# Walking through mutations in a nanobody against a glutamine-binding protein

The target is a glutamine-binding periplasmic protein from Clostridia, possibly one domain of it: MILFKRINLLIMAIAMGMGLTACTRTHKVTISVDNTTGQEMPAETKKYVIATNVFFAPFEFQNDAGEYVGIDIDLLEAVAQDQGFTYELRHMTFNEVLQSVAEGQVDGALAGISITEERKEFFDYSKPYFEGGIVLGTDASRRDINSYEDLAGKTVAVAVAAGTEAEAFAESIQERYGFEIVIFQEFKDVYTDVLEGNSQAFFEDYPVLGYIISQGLQFKIISDIERKSPYGFIVPKGQNPELLEMFNEGLKNLKKSGKYEEILQTYIHD

The starting binder is a nanobody (VHH): EVQLVESGGGVVQPGGSLRLSCVASRITEPPKIMAWYRQTPGNQRDWLATILLSGKTRYADSVKGRFTVSRDNAKNTVYLQMNSLRPEDTALYYCRDFLNNYWGQGTLVTVSS

Predicted starting complex, target first:
């Protein structure tokens, strides 16, 4: 049985401004032609083709100028600069990302991709570059909910459209902490219900909640990350081990230098 | 497709006031969460204020006490009353339908003597 962890974000569809031009700024071109036919040309630097999602904020999305930005965009560029490789970034649907890598049509992908045992049959993963999972949020103005124990007698909202991890987690602790669960179809109804005071808390994906806080919704995160779901860079199984190694080494260097934390703080607040 | 149009920007002396409007059209229901932002050249858009369908409001610390957001749901309009304006309030001001991620084109506010 294939178990998918769904990452469904409240992502507003934006018309595609092709961000490929921004993603090629580290491109190196080795000139192979001169006017003296037969002269040996310099070796061309390998240019990787890397897939990412069309829209998955805060990992890849378009800013107000139509440029592609996000954690995945900035991280890939910083890794490529640290390791000295060039790449072409291709935006596609998430299913197309996974299929293109599995079929070897692209060299790798960075798209907020959860590391799962089922996917390891088709991909080789980098070390984790982001720790996803579920967090408990509340209205930032509340001071009476600081732990799960404070949920007693409260109402906790969850959205079905975001997948079942938040609902399943809430159900698994409901009896212990004594709260009621209300279920909505979409996250936007969860956010409005909580901000209006009808529900007092909610579960959401950590990167999604961190992003909407950074965008001005007055929530706060009051828990550690539950049901942790690490993200990784992928390559086709058994292929492109050098690209995978460069991603791992680049990530390590960026964490040491503080650049990794700088990238995260651009997109995720608490 | 929803369309947001800001208006009411202009030039004002320090300490002055302006009232911005944001009219939403081509909507099927009133936007549940509306927000105001501002942007100076070379910078990201800064969040200023949020108003819910119920009329509940939130403000950034930089404008709290000087700016007031309100809405008239019958007119599908959100307002930003800006008082005690300072030169650092000079910016392009945007309204946003937060949950649907629609933005207006912006209206320019210049605070200068």
């Amino acid at each position: 049985m294939i178990l998918f962890k769904r990452i469904n974000l409240l992502i507003m569809a934006i018309a595609m401004g092709m961000g490929l031009t921004a993603c090629t700024r580290t491109h190196k071109v080795t000139i192979s032609v001169d006017n003296t036919t037969g002269q040996e040309m310099p070796a061309e630097t390998k240019k990787y083709v890397i897939a990412t999602n069309v829209f998955f904020a805060p990992f890849e999305f378009q800013n107000d100028a139509g440029e592609y930005v996000g954690i995945d965009i900035d991280l890939l560029e910083a890794v490529a600069q640290d390791q000295g490789f060039t790449y072409e970034l291709r935006h596609m649907t998430f299913n197309e990302v996974l299929q293109s890598v599995a079929e070897g049509q692209v060299d790798g992908a960075l798209a907020g991709i959860s590391i799962t045992e089922e996917r390891k049959e088709f991909f080789d993963y980098s070390k984790p570059y982001f720790e996803g999972g579920i967090v408990l949020g509340t209205d930032a103005s509340r001071r009476d909910i600081n732990s799960y124990e404070d949920l007693a007698g409260k109402t906790v909202a969850v959205a079905v459209a975001a997948g079942t991890e938040a609902e399943a987690f809430a159900e698994s602790i409901q009896e212990r902490y004594g709260f009621e669960i209300v279920i909505f179809q979409e996250f936007k109804d969860v956010y409005t219900d909580v901000l209006e005071g009808n529900s007092q808390a909610f579960f959401e994906d950590y990167p999604v909640l961190g992003y909407i806080i950074s965008q001005g919704l007055q929530f706060k995160i009051i828990s550690d990350i539950e049901r942790k779901s690490p993200y990784g860079f992928i390559v086709p199984k058994g292929q492109n081990p050098e690209l995978l190694e460069m991603f791992n080494e680049g990530l390590k260097n960026l964490k040491k230098s503080g650049k990794y934390e700088e990238i995260l703080q651009t997109y995720i607040h608490d | 497709e929803v369309q947001l149009v800001e208006s009411g920007g202009g030039v004002v002396q320090p300490g002055g006031s302006l009232r911005l409007s944001c009219v939403a059209s081509r909507i099927t229901e009133p936007p549940k969460i509306m927000a105001w932002y501002r942007q100076t050249p070379g910078n990201q858009r800064d969040w200023l204020a949020t108003i819910l369908l119920s009329g509940k409001t939130r403000y950034a610390d930089s404008v709290k006490g000087r700016f007031t957001v309100s809405r008239d749901n019958a007119k599908n309009t959100v307002y930003l009353q800006m008082n005690s304006l300072r030169p650092e309030d000079t910016a392009l001001y945007y309204c946003r339908d937060f949950l649907n991620n629609y933005w207006g084109q912006g209206t320019l506010v210049t605070v200068s003597s």

Residues are numbered sequentially along each chain, without an antibody numbering scheme. No experiment supports the structures or affinity changes described here; all are computed predictions.

The site includes target helix residues K188, Y191, T192, L195, E196 and Q215, the loop from G216 to Q218, and strand residue D139. It mixes charged and nonpolar surface, and the nanobody meets it with all three CDRs and some framework. Each mutant is compared with the parent, the best design so far.

## 1. T50S and L52R

This CDR2 pair is expected to reduce affinity sharply. Binder T50 only grazes target G216, but L52 packs against target L195 and E196. The mutant cannot be placed reliably, perhaps because a long, charged arginine is a poor partner for the target's leucine.

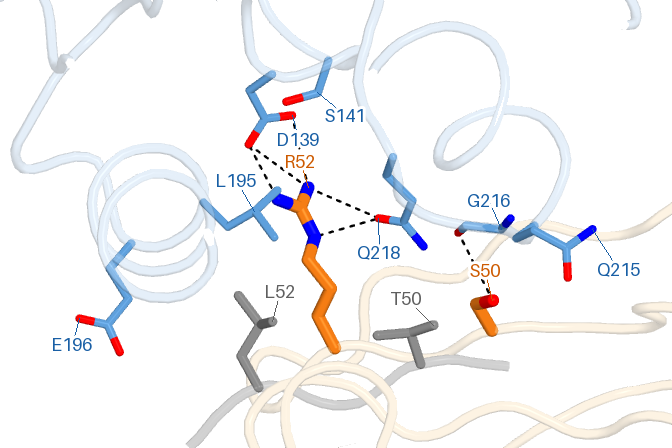
L52R and T50S near target L195, E196 and G216, with old side chains gray, new ones orange and target residues blue. Dashes in these pictures mark polar contacts in a single prediction; the text goes by what most predictions agree on, which may be fewer bonds.

## 2. K32Q and N101V

Together, these mutations are expected to reduce affinity. In CDR1, K32 forms a salt bridge with target D189 and rests on target T192, while N101 in CDR3 hardly touches target I14. Neutral glutamine cannot keep the bridge, which may be why no dependable pose emerges.

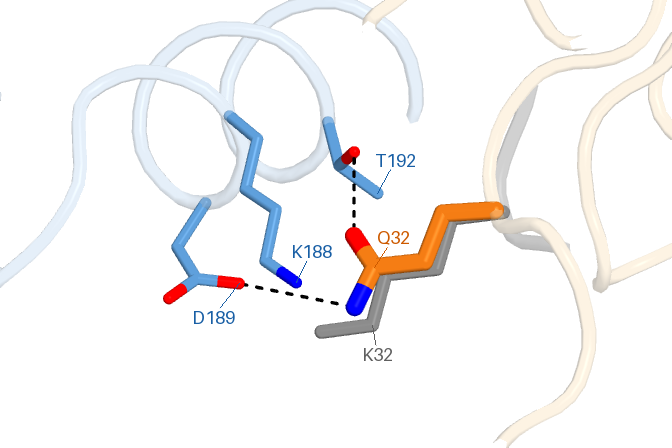
K32Q beside target K188, D189 and T192.

## 3. R96Q and L99Y

A large drop in affinity is expected from this CDR3 pair. Binder R96 brushes target Q215, and L99 packs on target K188, whose long stem offers nonpolar surface. The mutant's pose is uncertain; tyrosine may fit less well than leucine, or the lost arginine may matter.

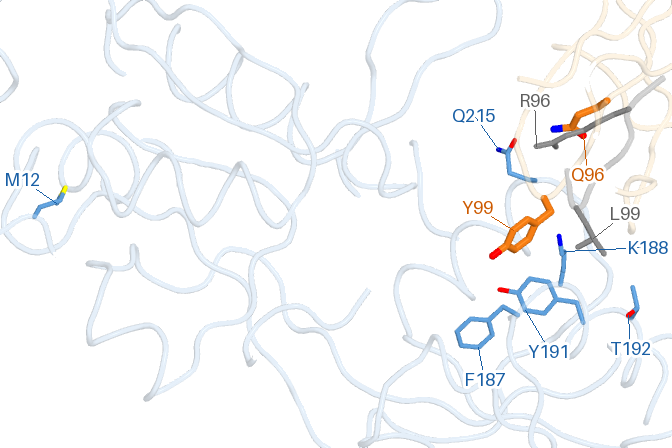
L99Y and R96Q near target K188, Y191 and Q215.

## 4. S54R and R58T

These CDR2 mutations are expected to leave affinity about the same, so the parent stays. Binder S54 makes side-chain and backbone hydrogen bonds to target E196, where R54 merely packs. T58 keeps the packing on target Q218 but loses the salt bridge to target D139. The pose shifts, and binder K56 leaves the target's E196 backbone to pair with D139, possibly compensating.

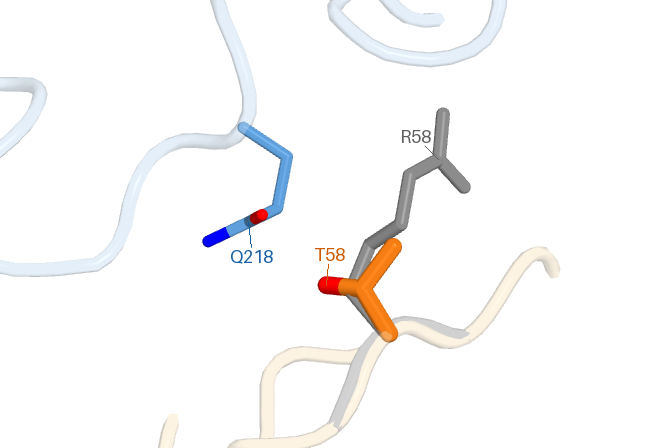
R58T beside target Q218, with the old binder laid onto the new pose.

## 5. I33F and F98Y

This mutant is expected to reduce affinity greatly. In the parent, I33 of CDR1 and F98 of CDR3 both lie against target L217, and F98 also meets target Q215. No convincing complex forms, suggesting that this patch has little room for a new ring or an added hydroxyl.

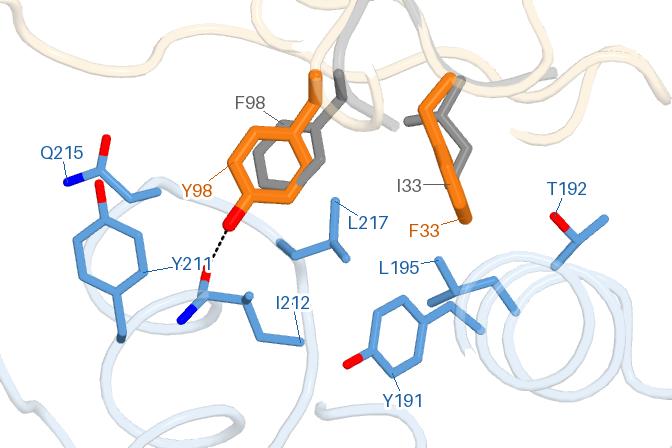
F98Y and I33F near target I212, Q215 and L217.

## 6. R96S and N100F

With these two CDR3 changes, expected affinity falls steeply. Binder R96 and N100 only skim target Q215 and K188, respectively, and the mutant has no reliable pose. Such light contacts do not explain so large a loss.

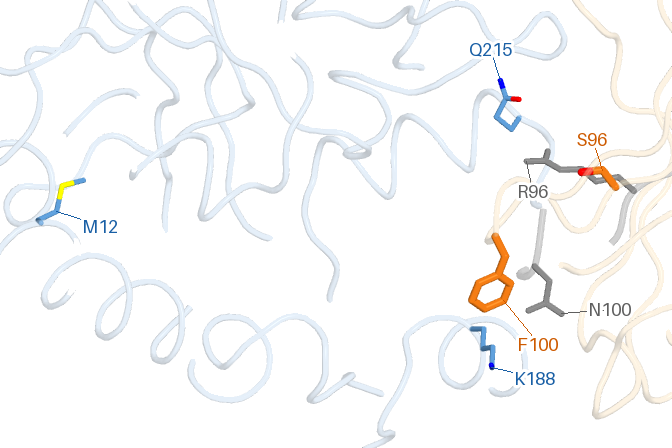
N100F and R96S near target M12, K188 and Q215.

## 7. L53Y and N100Y

The two tyrosines are expected to reduce affinity severely. Binder L53, in CDR2, sits at the fringe of target E196, and N100 at the fringe of target K188. The mutant's placement is unresolved. As in mutant 6, position 100 receives a ring, hinting that aromatic bulk is unwelcome there.

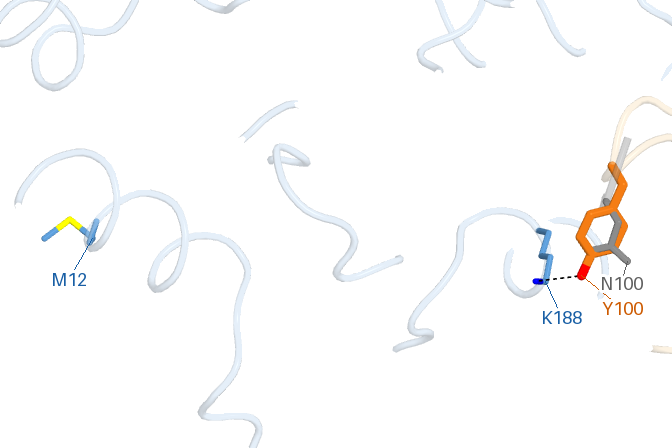
N100Y near target M12 and K188.

## 8. L99Q and N101G

Lower affinity is expected for this CDR3 mutant. Q99 packs on target K188 as leucine does, while G101 loses the faint touch on target I14. The pose shifts and binder N100 gains a hydrogen bond to target K188. Poorer nonpolar packing or a glycine-loosened loop could outweigh that gain.

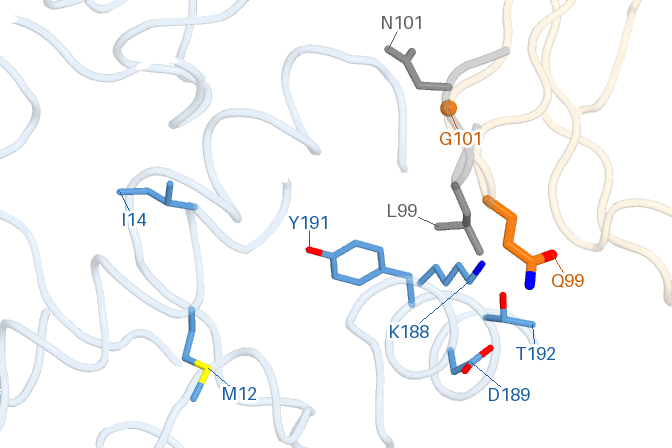
L99Q and N101G near target I14, K188 and Y191.

## 9. L53W and R58Q

This CDR2 pair is expected to enhance affinity, and the mutant becomes the parent. W53, like leucine, only grazes target E196. Q58 keeps the packing on target Q218 but gives up the salt bridge to target D139.

In the shifted pose, binder K56 again trades the target's E196 backbone for D139. Binder E29 gains a salt bridge to target K188, while binder K32 loses its bridge to target D189. The benefit may come from this rearrangement, and neither mutation can be credited alone.

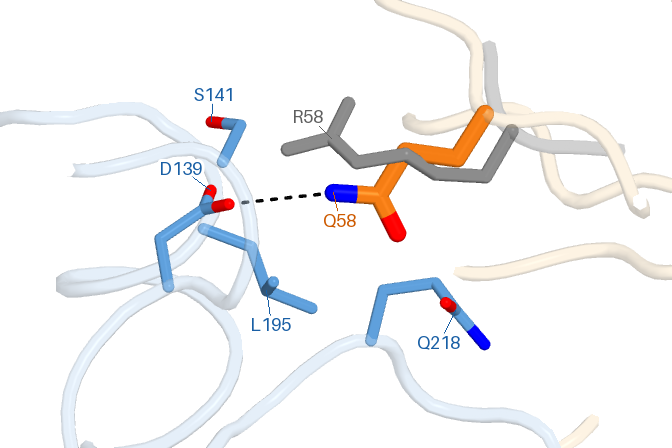
R58Q near target D139, L195 and Q218.

## 10. L52I and S54R

Against the new parent, these CDR2 mutations are expected to reduce affinity. I52 still packs on target L195 and E196, and binder L99 picks up target Y191. R54 replaces serine's hydrogen bonds with packing and a salt bridge to target E196. An exposed bridge may be a poor trade, but S54R is tolerated in mutant 4, so isoleucine's different branching could be responsible.

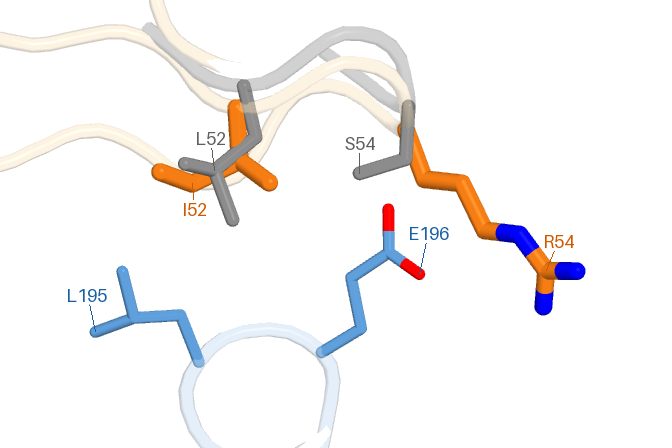
L52I and S54R against target L195 and E196.

## 11. E29R and L52F

A major reduction in affinity is expected here. E29R, in CDR1, puts a positive charge where the parent pairs with target K188, and L52F brings a rigid ring to target L195 and E196. Either repulsion or crowding could explain the lack of a credible pose.

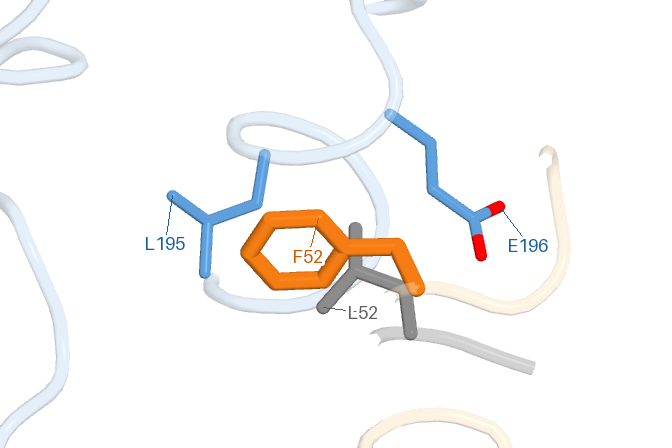
L52F beside target L195 and E196.

## 12. F98Y and L99I

Although chemically conservative, this CDR3 pair is expected to reduce affinity drastically. The parent's F98 packs on target I212, Q215 and L217, and its L99 on target K188. The mutant finds no clear pose. F98Y also appears in mutant 5, suggesting that its hydroxyl is hard to accommodate.

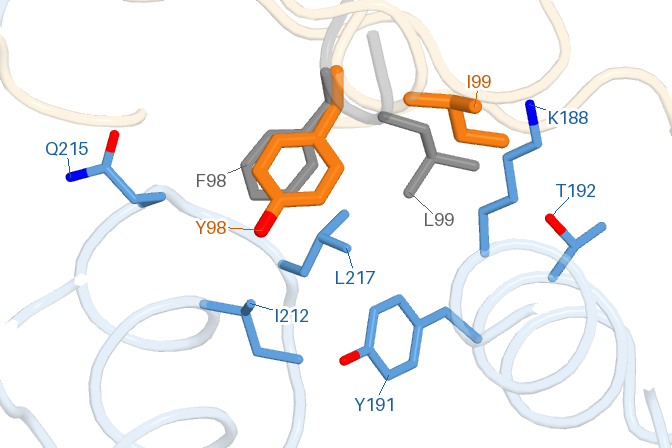
F98Y and L99I near target K188, I212, Q215 and L217.

## 13. E29D and L52H

Expected affinity is far lower with these mutations. Aspartate keeps the charge of binder E29 but has less reach toward target K188. Histidine puts a polar ring where L52 meets target L195 and E196. The pose is again uncertain, consistent with a preference for leucine at 52.

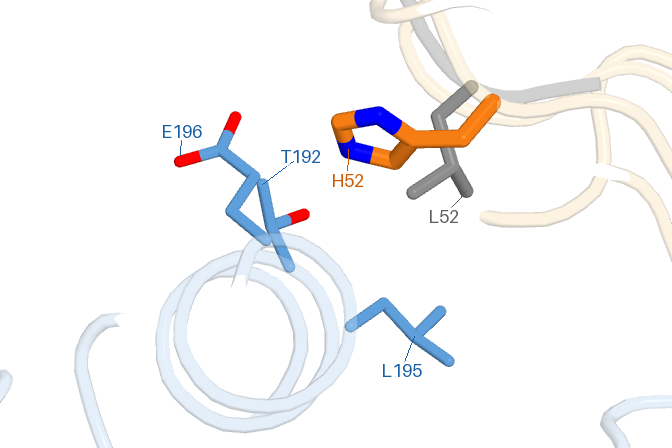
L52H near target T192, L195 and E196.

## 14. Q58R and F98M

This combination is expected to enhance affinity, and both mutations are kept. The restored R58 forms a salt bridge with target D139, and both packs on and hydrogen-bonds to target Q218. Flexible M98 rests on target G216 instead of I212, Q215 and L217.

As the pose shifts, binder K56 and R96 gain hydrogen bonds to the target backbone at E196 and Q215, respectively, and binder L99 reaches target Y191. Framework residues Y37, R45 and W47 lose contacts with target Q215, D64 and G216, respectively. Methionine may let CDR3 settle differently, though its effect is not isolated.

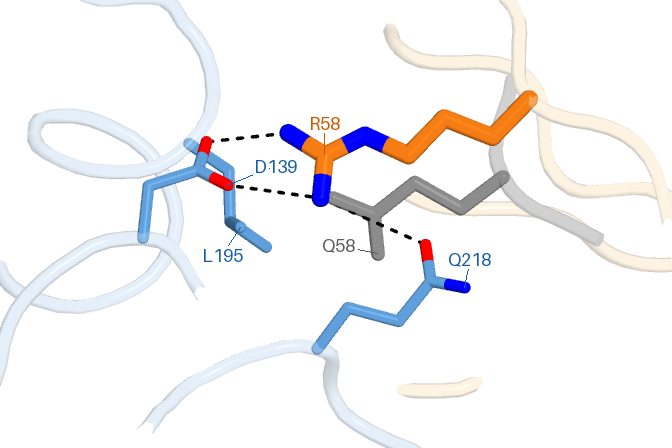
Q58R near target D139, L195 and Q218.

## The resulting design

Mutant 14 is the best overall. It differs from the start by L53W and F98M, has a confidently modelled interface, and is expected to enhance affinity greatly over the starting nanobody.

Its sequence is: EVQLVESGGGVVQPGGSLRLSCVASRITEPPKIMAWYRQTPGNQRDWLATILWSGKTRYADSVKGRFTVSRDNAKNTVYLQMNSLRPEDTALYYCRDMLNNYWGQGTLVTVSS

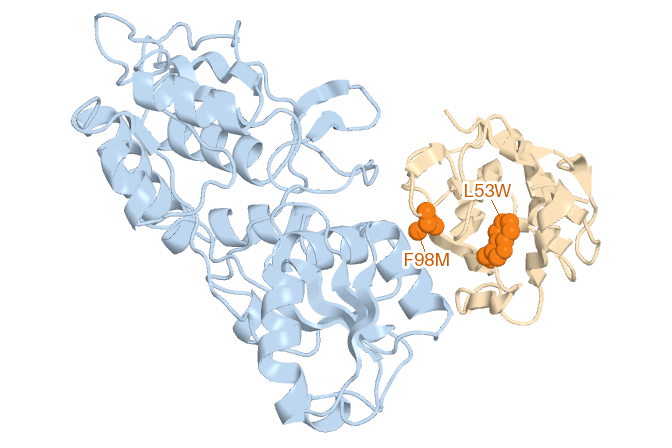
The final complex, with the target pale blue, the binder pale orange and side chains that differ from the start as orange spheres.

## What this target wants

In CDR2, the predictions favor leucine at 52 against target L195 and E196, with S54, K56 and the backbone of W53 hydrogen-bonding to target E196. Arginine at 58 engages target D139 and Q218, although K56 can take over the salt bridge. Outside CDR2, K32 packs on target T192 and framework W47 on target Q218.

In CDR3, they favor R96 at the target's Q215 backbone, flexible nonpolar methionine at 98 on target G216, leucine at 99 against target K188, Y191 and L217, and small, polar N100 beside target K188.

They disfavor replacing binder L52, R96 or L99, tyrosine at 98, and rings at 100. Because every mutant pairs two changes, these preferences are inferred from recurring patterns.